# Mutating a nanobody against an actinomycete EFG/EF2 domain protein

The target is a translation elongation factor EFG/EF2 domain-containing protein from Actinomycetes, and the sequence used may be just one domain of it.

Target sequence: MNTEPRTFPPRPIRGLRARFVRQFSCPSDFADVTVDFEPWEDGFTFEVDREATVVNDPGPRELAAYHAALAAGMREELAELAESASGGGLVVAVAVVVRRTVVHDVDSHAGAFHRAGRLVVREAFDQAYGGPSRPERRRAAPSR

Starting nanobody (VHH): EVQLVESGGGLVQAGGSLRLSCVASGITLSGKWLAWYRQPPGNERDWVATIANGITVYADSVKGRFTVSRDNAKNTLYLQMNSLEPEDTATYYCWDMDNHIWGQGTLVTVSS

The predicted pose of the binder on its target:
Amino acid sequence: MNTEPRTFPPRPIRGLRARFVRQFSCPSDFADVTVDFEPWEDGFTFEVDREATVVNDPGPRELAAYHAALAAGMREELAELAESASGGGLVVAVAVVVRRTVVHDVDSHAGAFHRAGRLVVREAFDQAYGGPSRPERRRAAPSR
Amino acid sequence: EVQLVESGGGLVQAGGSLRLSCVASGITLSGKWLAWYRQPPGNERDWVATIANGITVYADSVKGRFTVSRDNAKNTLYLQMNSLEPEDTATYYCWDMDNHIWGQGTLVTVSS
């Protein structure tokens, strides 16, 4: 058995874009973000770059809520990956930096950004450790 | 000996209110990323709310009806649930996202 855990990310993963867009639900969903995953101290650090781009800026209160939801989704997906990792486990040692946030004035909401957070972590994990190990599917909520 | 224990669940009529508590032992909740999740009968676990860095954020289905708060002196996370609907029926879990610890859950049943 491998007794040494993998560290996420094993290298910088930059300019990673995640779009979560659903037109057939009520309400519709829209979240579009670009983030960097930088190796850092043990744990999860999240920041918005001071020069980050915001398209269709909803104002500072709503934007902060969207970014908090994004970070929550990221933490959730990382925890699921760590729990599902084989015996070696996964050590999270990351600084996430938000580079771009695109907002839709009707379809964006905290839930959409939460889902985008889960998607972008899944994509980063797949890039870090090779291609997808199974067919890519849209995720609704964690099964646990 | 580290655990999170939810309480305050029960049977309530639609339109009613409940306050759930999540008491931590063996760890400190102050400064942590904390969340509430719920699992409706026969369904997958859904995100409800997160509290972190002075910010609270809610799933759209509960926004305006639920309020999450933290009492650091009591090492307790709360979920105030108002205007409850039958669709809110679920087992509610608290989660310490930093330490990756889940509670065992408390059942909320909302009858019409």

The site is mostly helical. A stretch of small side chains, target Ala68, Ala69, Ala71 and Ala72, leads into charged Arg75 and Glu76 and then Ala79, while His109, Ala110 and His114 form a second patch. The nanobody's CDR loops cover the first stretch, and its framework reaches Glu76 and the second patch.

Numbering runs sequentially along each chain and follows no antibody scheme. All structures and changes in binding here are predicted, not measured. Each round mutates the reference, meaning the best design so far, and is compared with it.

## Round 1

Binder tryptophan 33 goes to valine and valine 57 to leucine. Trp33, in CDR1, rests against target Ala71 and Arg75, and Val57, in CDR2, against Ala68 and Ala69.

The variant is a far poorer predicted binder and is dropped. It has no reliable placement on the target. Losing the broad indole ring, crowding the alanines with leucine, or both could be responsible.

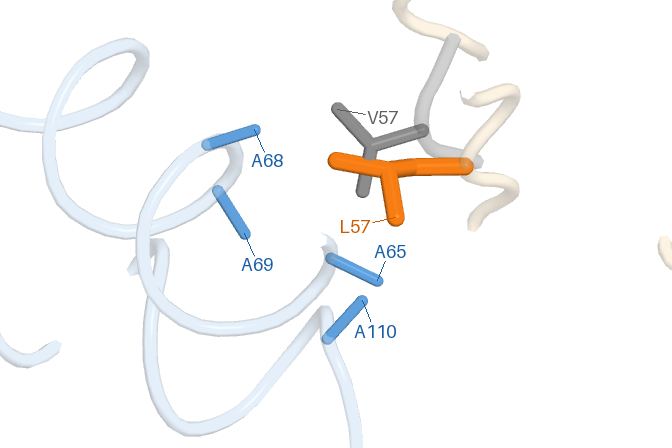
Valine 57 to leucine, with the old side chain gray, the new one orange, and target Ala65, Ala68, Ala69 and Ala110 blue. Throughout, dashed lines are the polar contacts of just the one model drawn; some don't hold up in repeat predictions, and the text doesn't count them.

## Round 2

The only mutation is binder valine 57 to tyrosine, at the position facing target Ala68 and Ala69.

This gives a much poorer predicted binder, so the starting design remains the reference. No dependable binding mode emerges. Alanines let a partner come close to the helix backbone, and there is probably no room for an aromatic ring.

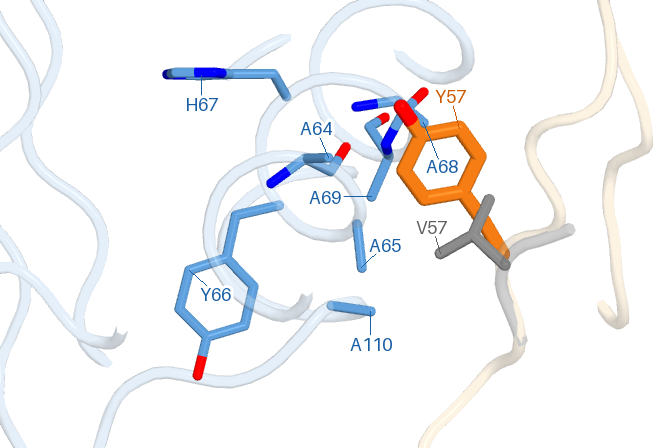
Valine 57 to tyrosine, laid onto the reference pose, with target Ala64 through Ala69 and Ala110.

## Round 3

Binder threonine 50 changes to valine and aspartate 98 to tyrosine. Thr50, in CDR2, touches target Ala72, while Asp98, in CDR3, forms a salt bridge with Arg75.

The pair makes a poorer predicted binder and is not kept. Its position on the target is uncertain. A hydroxyl and a charge pair disappear together, so the cost cannot be assigned to either.

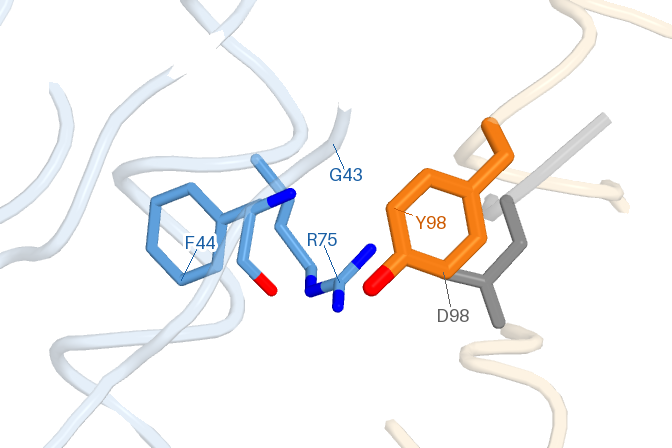
Aspartate 98 to tyrosine, overlaid on the reference pose, with target Gly43, Phe44 and Arg75.

## Round 4

In CDR2, binder asparagine 53 goes to aspartate. Asn53 has no consistent contact with the target.

The result is a far better predicted binder, and it becomes the reference. Asp53 makes no lasting contact either, and binder Met97 loses its packing against target Ala72. The contacts do not explain the gain. An effect of the added negative charge on loop shape or electrostatics is only a guess.

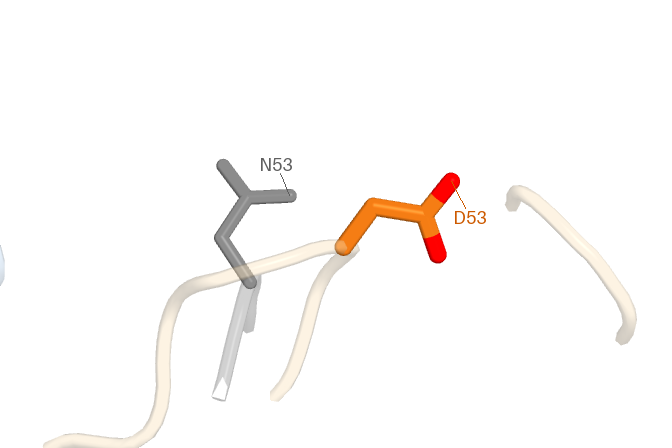
Asparagine 53 to aspartate, with no target residue near enough to draw.

## Round 5

Binder tryptophan 33 is mutated to leucine and tryptophan 95 to histidine. In the current reference, Trp33 lies against target Phe44, Ala71 and Arg75, and Trp95, in CDR3, covers Glu76, Ala79 and Glu80.

A far poorer predicted binder results, and both tryptophans stay. The variant finds no convincing pose. Smaller side chains probably cover less of the helix, though the two losses cannot be separated.

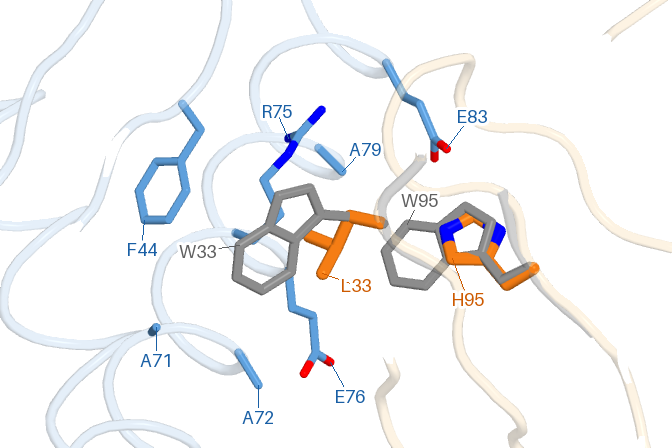
Tryptophan 33 to leucine and tryptophan 95 to histidine, laid onto the reference pose, with target residues including Phe44, Ala71, Arg75, Glu76 and Ala79.

## Round 6

This round pairs binder threonine 50 to valine with tyrosine 58 to phenylalanine, both in CDR2. Thr50 sits on target Ala72, and Tyr58 only grazes Ala110.

The variant is a much poorer predicted binder and is set aside. Val50 still meets Ala72, while Phe58 has no persistent contact. Binder Trp33, Ile55 and Met97 pick up target Ala68, Ala64 and Ala72, respectively, and binder Val57 loses Ala69. Each mutation removes a hydroxyl, and the rearranged contacts suggest that the nanobody settles into a less favorable position.

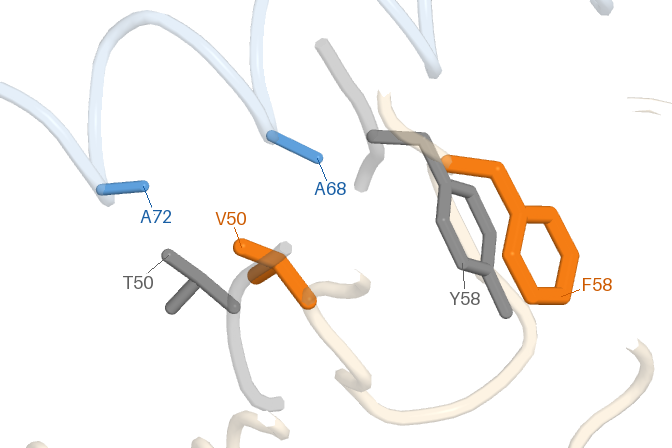
Threonine 50 to valine and tyrosine 58 to phenylalanine, with target Ala68 and Ala72.

## Round 7

Binder tyrosine 58 to phenylalanine now accompanies methionine 97 to leucine. Tyr58 brushes target Ala110. Met97, in CDR3, lies against Arg75 and Ala79 and makes a backbone hydrogen bond to Arg75.

This combination is a better predicted binder, and both mutations enter the reference. Phe58 hardly reaches Ala110, whereas Leu97 contacts Arg75, Glu76 and Ala79. Hydrogen bonds appear from binder Tyr37 to target Arg118 and from binder Thr50 to target Glu76. The branched, less flexible leucine may fit the helix more snugly, but this round alone cannot divide the credit.

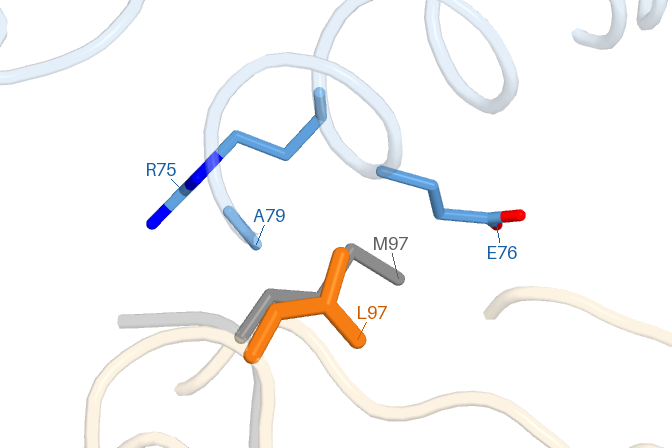
Methionine 97 to leucine, with target Arg75, Glu76 and Ala79.

## Round 8

Binder threonine 50 goes to valine and isoleucine 55 to phenylalanine. Thr50 touches target Ala72 and now hydrogen-bonds to Glu76, while Ile55, in CDR2, skims Ala68 and Ala71.

The reference holds, as this is a far poorer predicted binder. Its placement is unreliable. Valine resembles threonine in shape but cannot make that hydrogen bond, and phenylalanine may crowd the helix. Every variant carrying Val50 has fared worse, although always alongside another mutation.

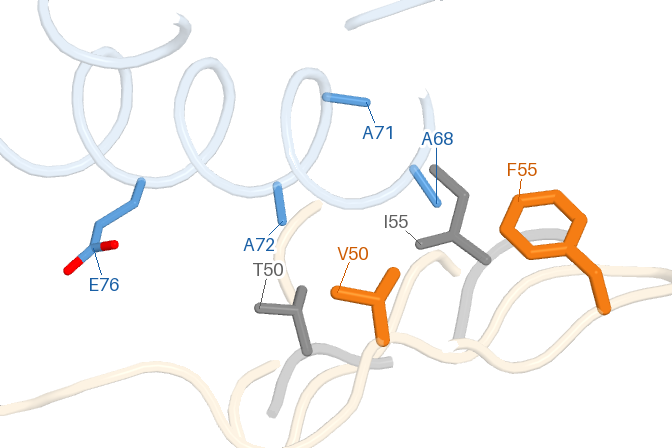
Threonine 50 to valine and isoleucine 55 to phenylalanine, with target Ala68, Ala71, Ala72 and Glu76.

## Round 9

The mutation is binder aspartate 98 to glycine. Asp98 is the salt-bridge partner of target Arg75.

Glycine makes a much poorer predicted binder and is rejected. No well-defined complex is predicted. The missing carboxylate is a likely cause, though glycine could also loosen CDR3.

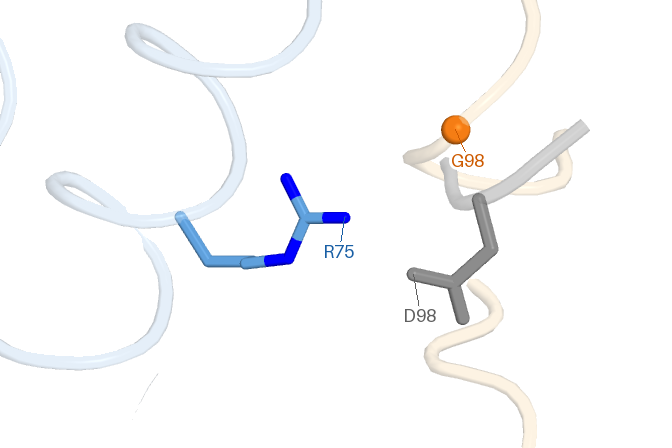
Aspartate 98 to glycine, overlaid on the reference pose, with target Arg75.

## Round 10

Binder leucine 97 changes to phenylalanine. Leu97 nestles against target Arg75, Glu76 and Ala79.

The variant is a far poorer predicted binder, so leucine stays. The pose is too uncertain to assign contacts. Since methionine and leucine both fit here, the wide, rigid ring probably has an unsuitable shape, despite also being hydrophobic.

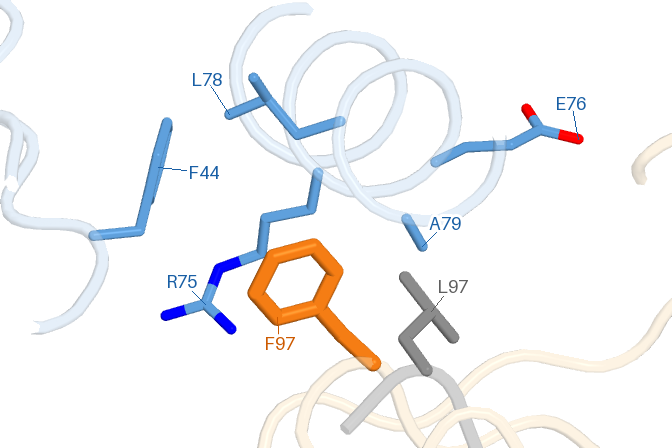
Leucine 97 to phenylalanine, with target Phe44, Arg75, Glu76, Leu78 and Ala79.

## Round 11

Binder valine 57 is mutated to alanine. Val57 contacts target Ala68 and Ala69.

Alanine yields a better predicted binder and is carried forward. Ala57 keeps both contacts, while binder Trp47, in the framework, gains target Ala69 and Ala72, and binder His100, in CDR3, gains Ala79. The smaller side chain seems to let the nanobody sit closer to the helix, which agrees with the setbacks for tyrosine and for the variant containing leucine here.

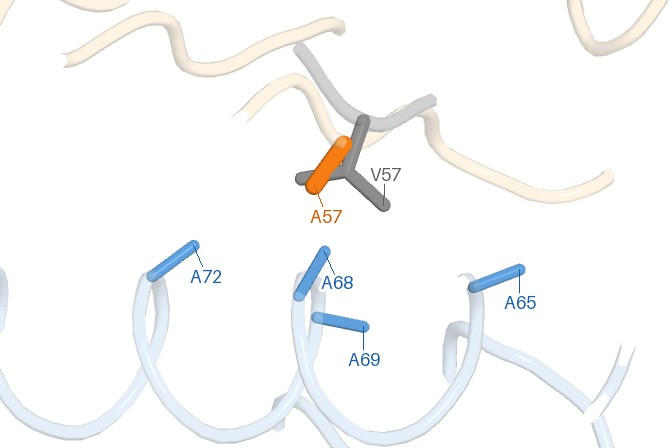
Valine 57 to alanine, with target Ala65, Ala68, Ala69 and Ala72.

## Round 12

Binder tryptophan 33 goes to tyrosine. Trp33 spans target Phe44, Ala71 and Arg75.

This is a far poorer predicted binder, and the reference is unchanged. The variant lacks a trustworthy pose. An aromatic ring alone appears insufficient, and the larger indole is probably needed to span these residues. The earlier variants with valine or leucine here fit that reading.

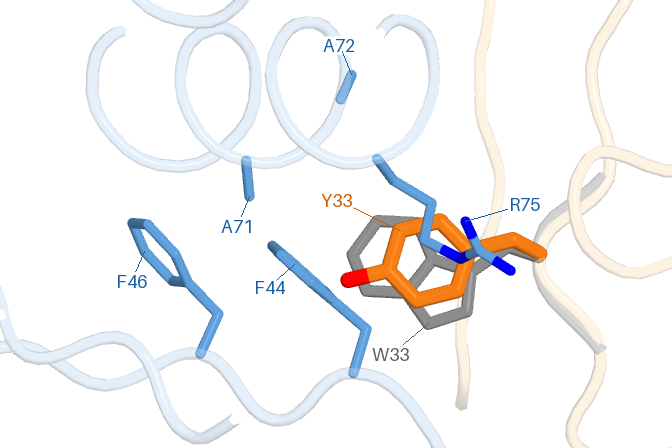
Tryptophan 33 to tyrosine, laid onto the reference pose, with target Phe44, Phe46, Ala71, Ala72 and Arg75.

## Round 13

The mutation is binder isoleucine 55 to methionine. Ile55 leans on target Ala68.

As a predicted binder, the variant is about level with the reference, which keeps isoleucine. Met55 touches the same alanine, suggesting that either aliphatic side chain can supply this modest contact.

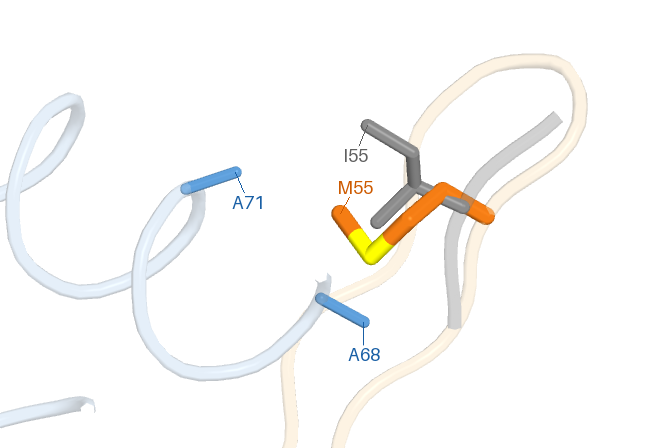
Isoleucine 55 to methionine, with target Ala68 and Ala71.

## Round 14

Binder aspartate 98 changes to alanine. In the reference, Asp98 still pairs with target Arg75.

A much poorer predicted binder follows, and aspartate is retained. Again there is no credible placement. Alanine removes the charge without glycine's added flexibility, so the lost salt bridge is the simplest explanation for both, and it also fits the variant containing Tyr98.

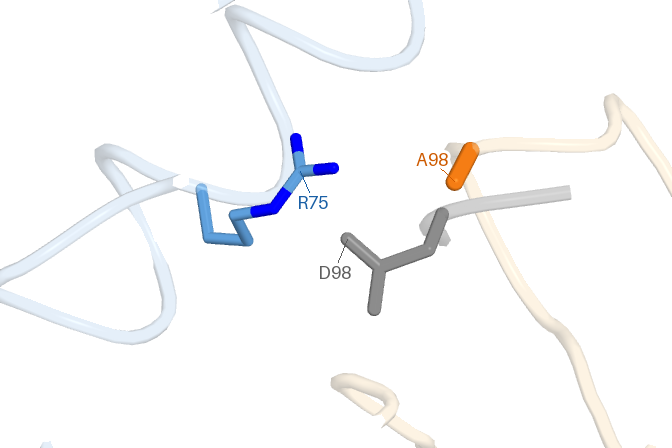
Aspartate 98 to alanine, overlaid on the reference pose, with target Arg75.

## Round 15

Binder phenylalanine 58 goes back to tyrosine. Phe58 makes only glancing contact with target Ala110.

The variant is neither a clearly better nor a clearly poorer predicted binder, and Phe58 stays. Tyr58 touches Ala110 just as lightly. The hydroxyl seems to matter little, which points to Leu97 for the gain in round 7 and Val50 for the loss in round 6, although the surrounding sequences differ.

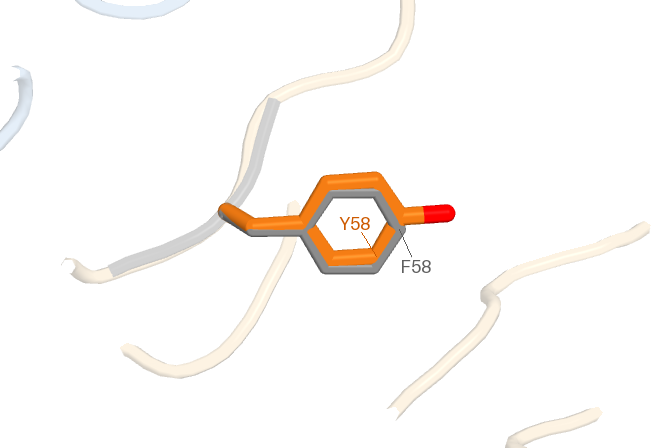
Phenylalanine 58 to tyrosine, with no target residue close enough to show.

## The final design

The best design comes from round 11. It carries asparagine 53 to aspartate, valine 57 to alanine, tyrosine 58 to phenylalanine and methionine 97 to leucine. It is a far better predicted binder than the start, with a confidently modelled interface.

Final sequence: EVQLVESGGGLVQAGGSLRLSCVASGITLSGKWLAWYRQPPGNERDWVATIADGITAFADSVKGRFTVSRDNAKNTLYLQMNSLEPEDTATYYCWDLDNHIWGQGTLVTVSS

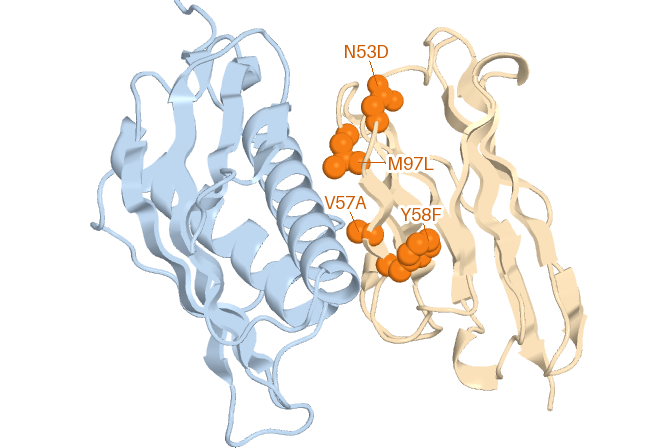
The whole final complex, with the target pale blue, the binder pale orange and the side chains that differ from the start as orange spheres.

## What this target wants from a binder

Around target Arg75, the predictions favor a broad tryptophan at binder position 33, a leucine at 97 and a negatively charged aspartate at 98. Against target Ala68 and Ala69, they favor a small residue at 57, with alanine the best tried. Threonine appears preferable at 50, although its hydrogen bond to target Glu76 is not a steady feature of the final model. Aspartate at 53 is strongly favored without an evident contact. Position 55 accepts isoleucine or methionine, and 58 phenylalanine or tyrosine.

Binder Trp95 and His100 extend the interface along the helix toward target Glu80 and Glu83. From the framework, Tyr37 hydrogen-bonds to target Glu76, Trp47 covers Ala69, Ala72 and His114, Asp60 hydrogen-bonds to His109 and the backbone of Ala110 and Gly111, and Lys63 pairs with Glu62. None of these binder residues is mutated alone, so their roles rest on the modelled structure.

The predictions argue against shrinking Trp33, removing the charge at 98, or placing aromatic bulk at 57 or 97, and less directly against valine at 50.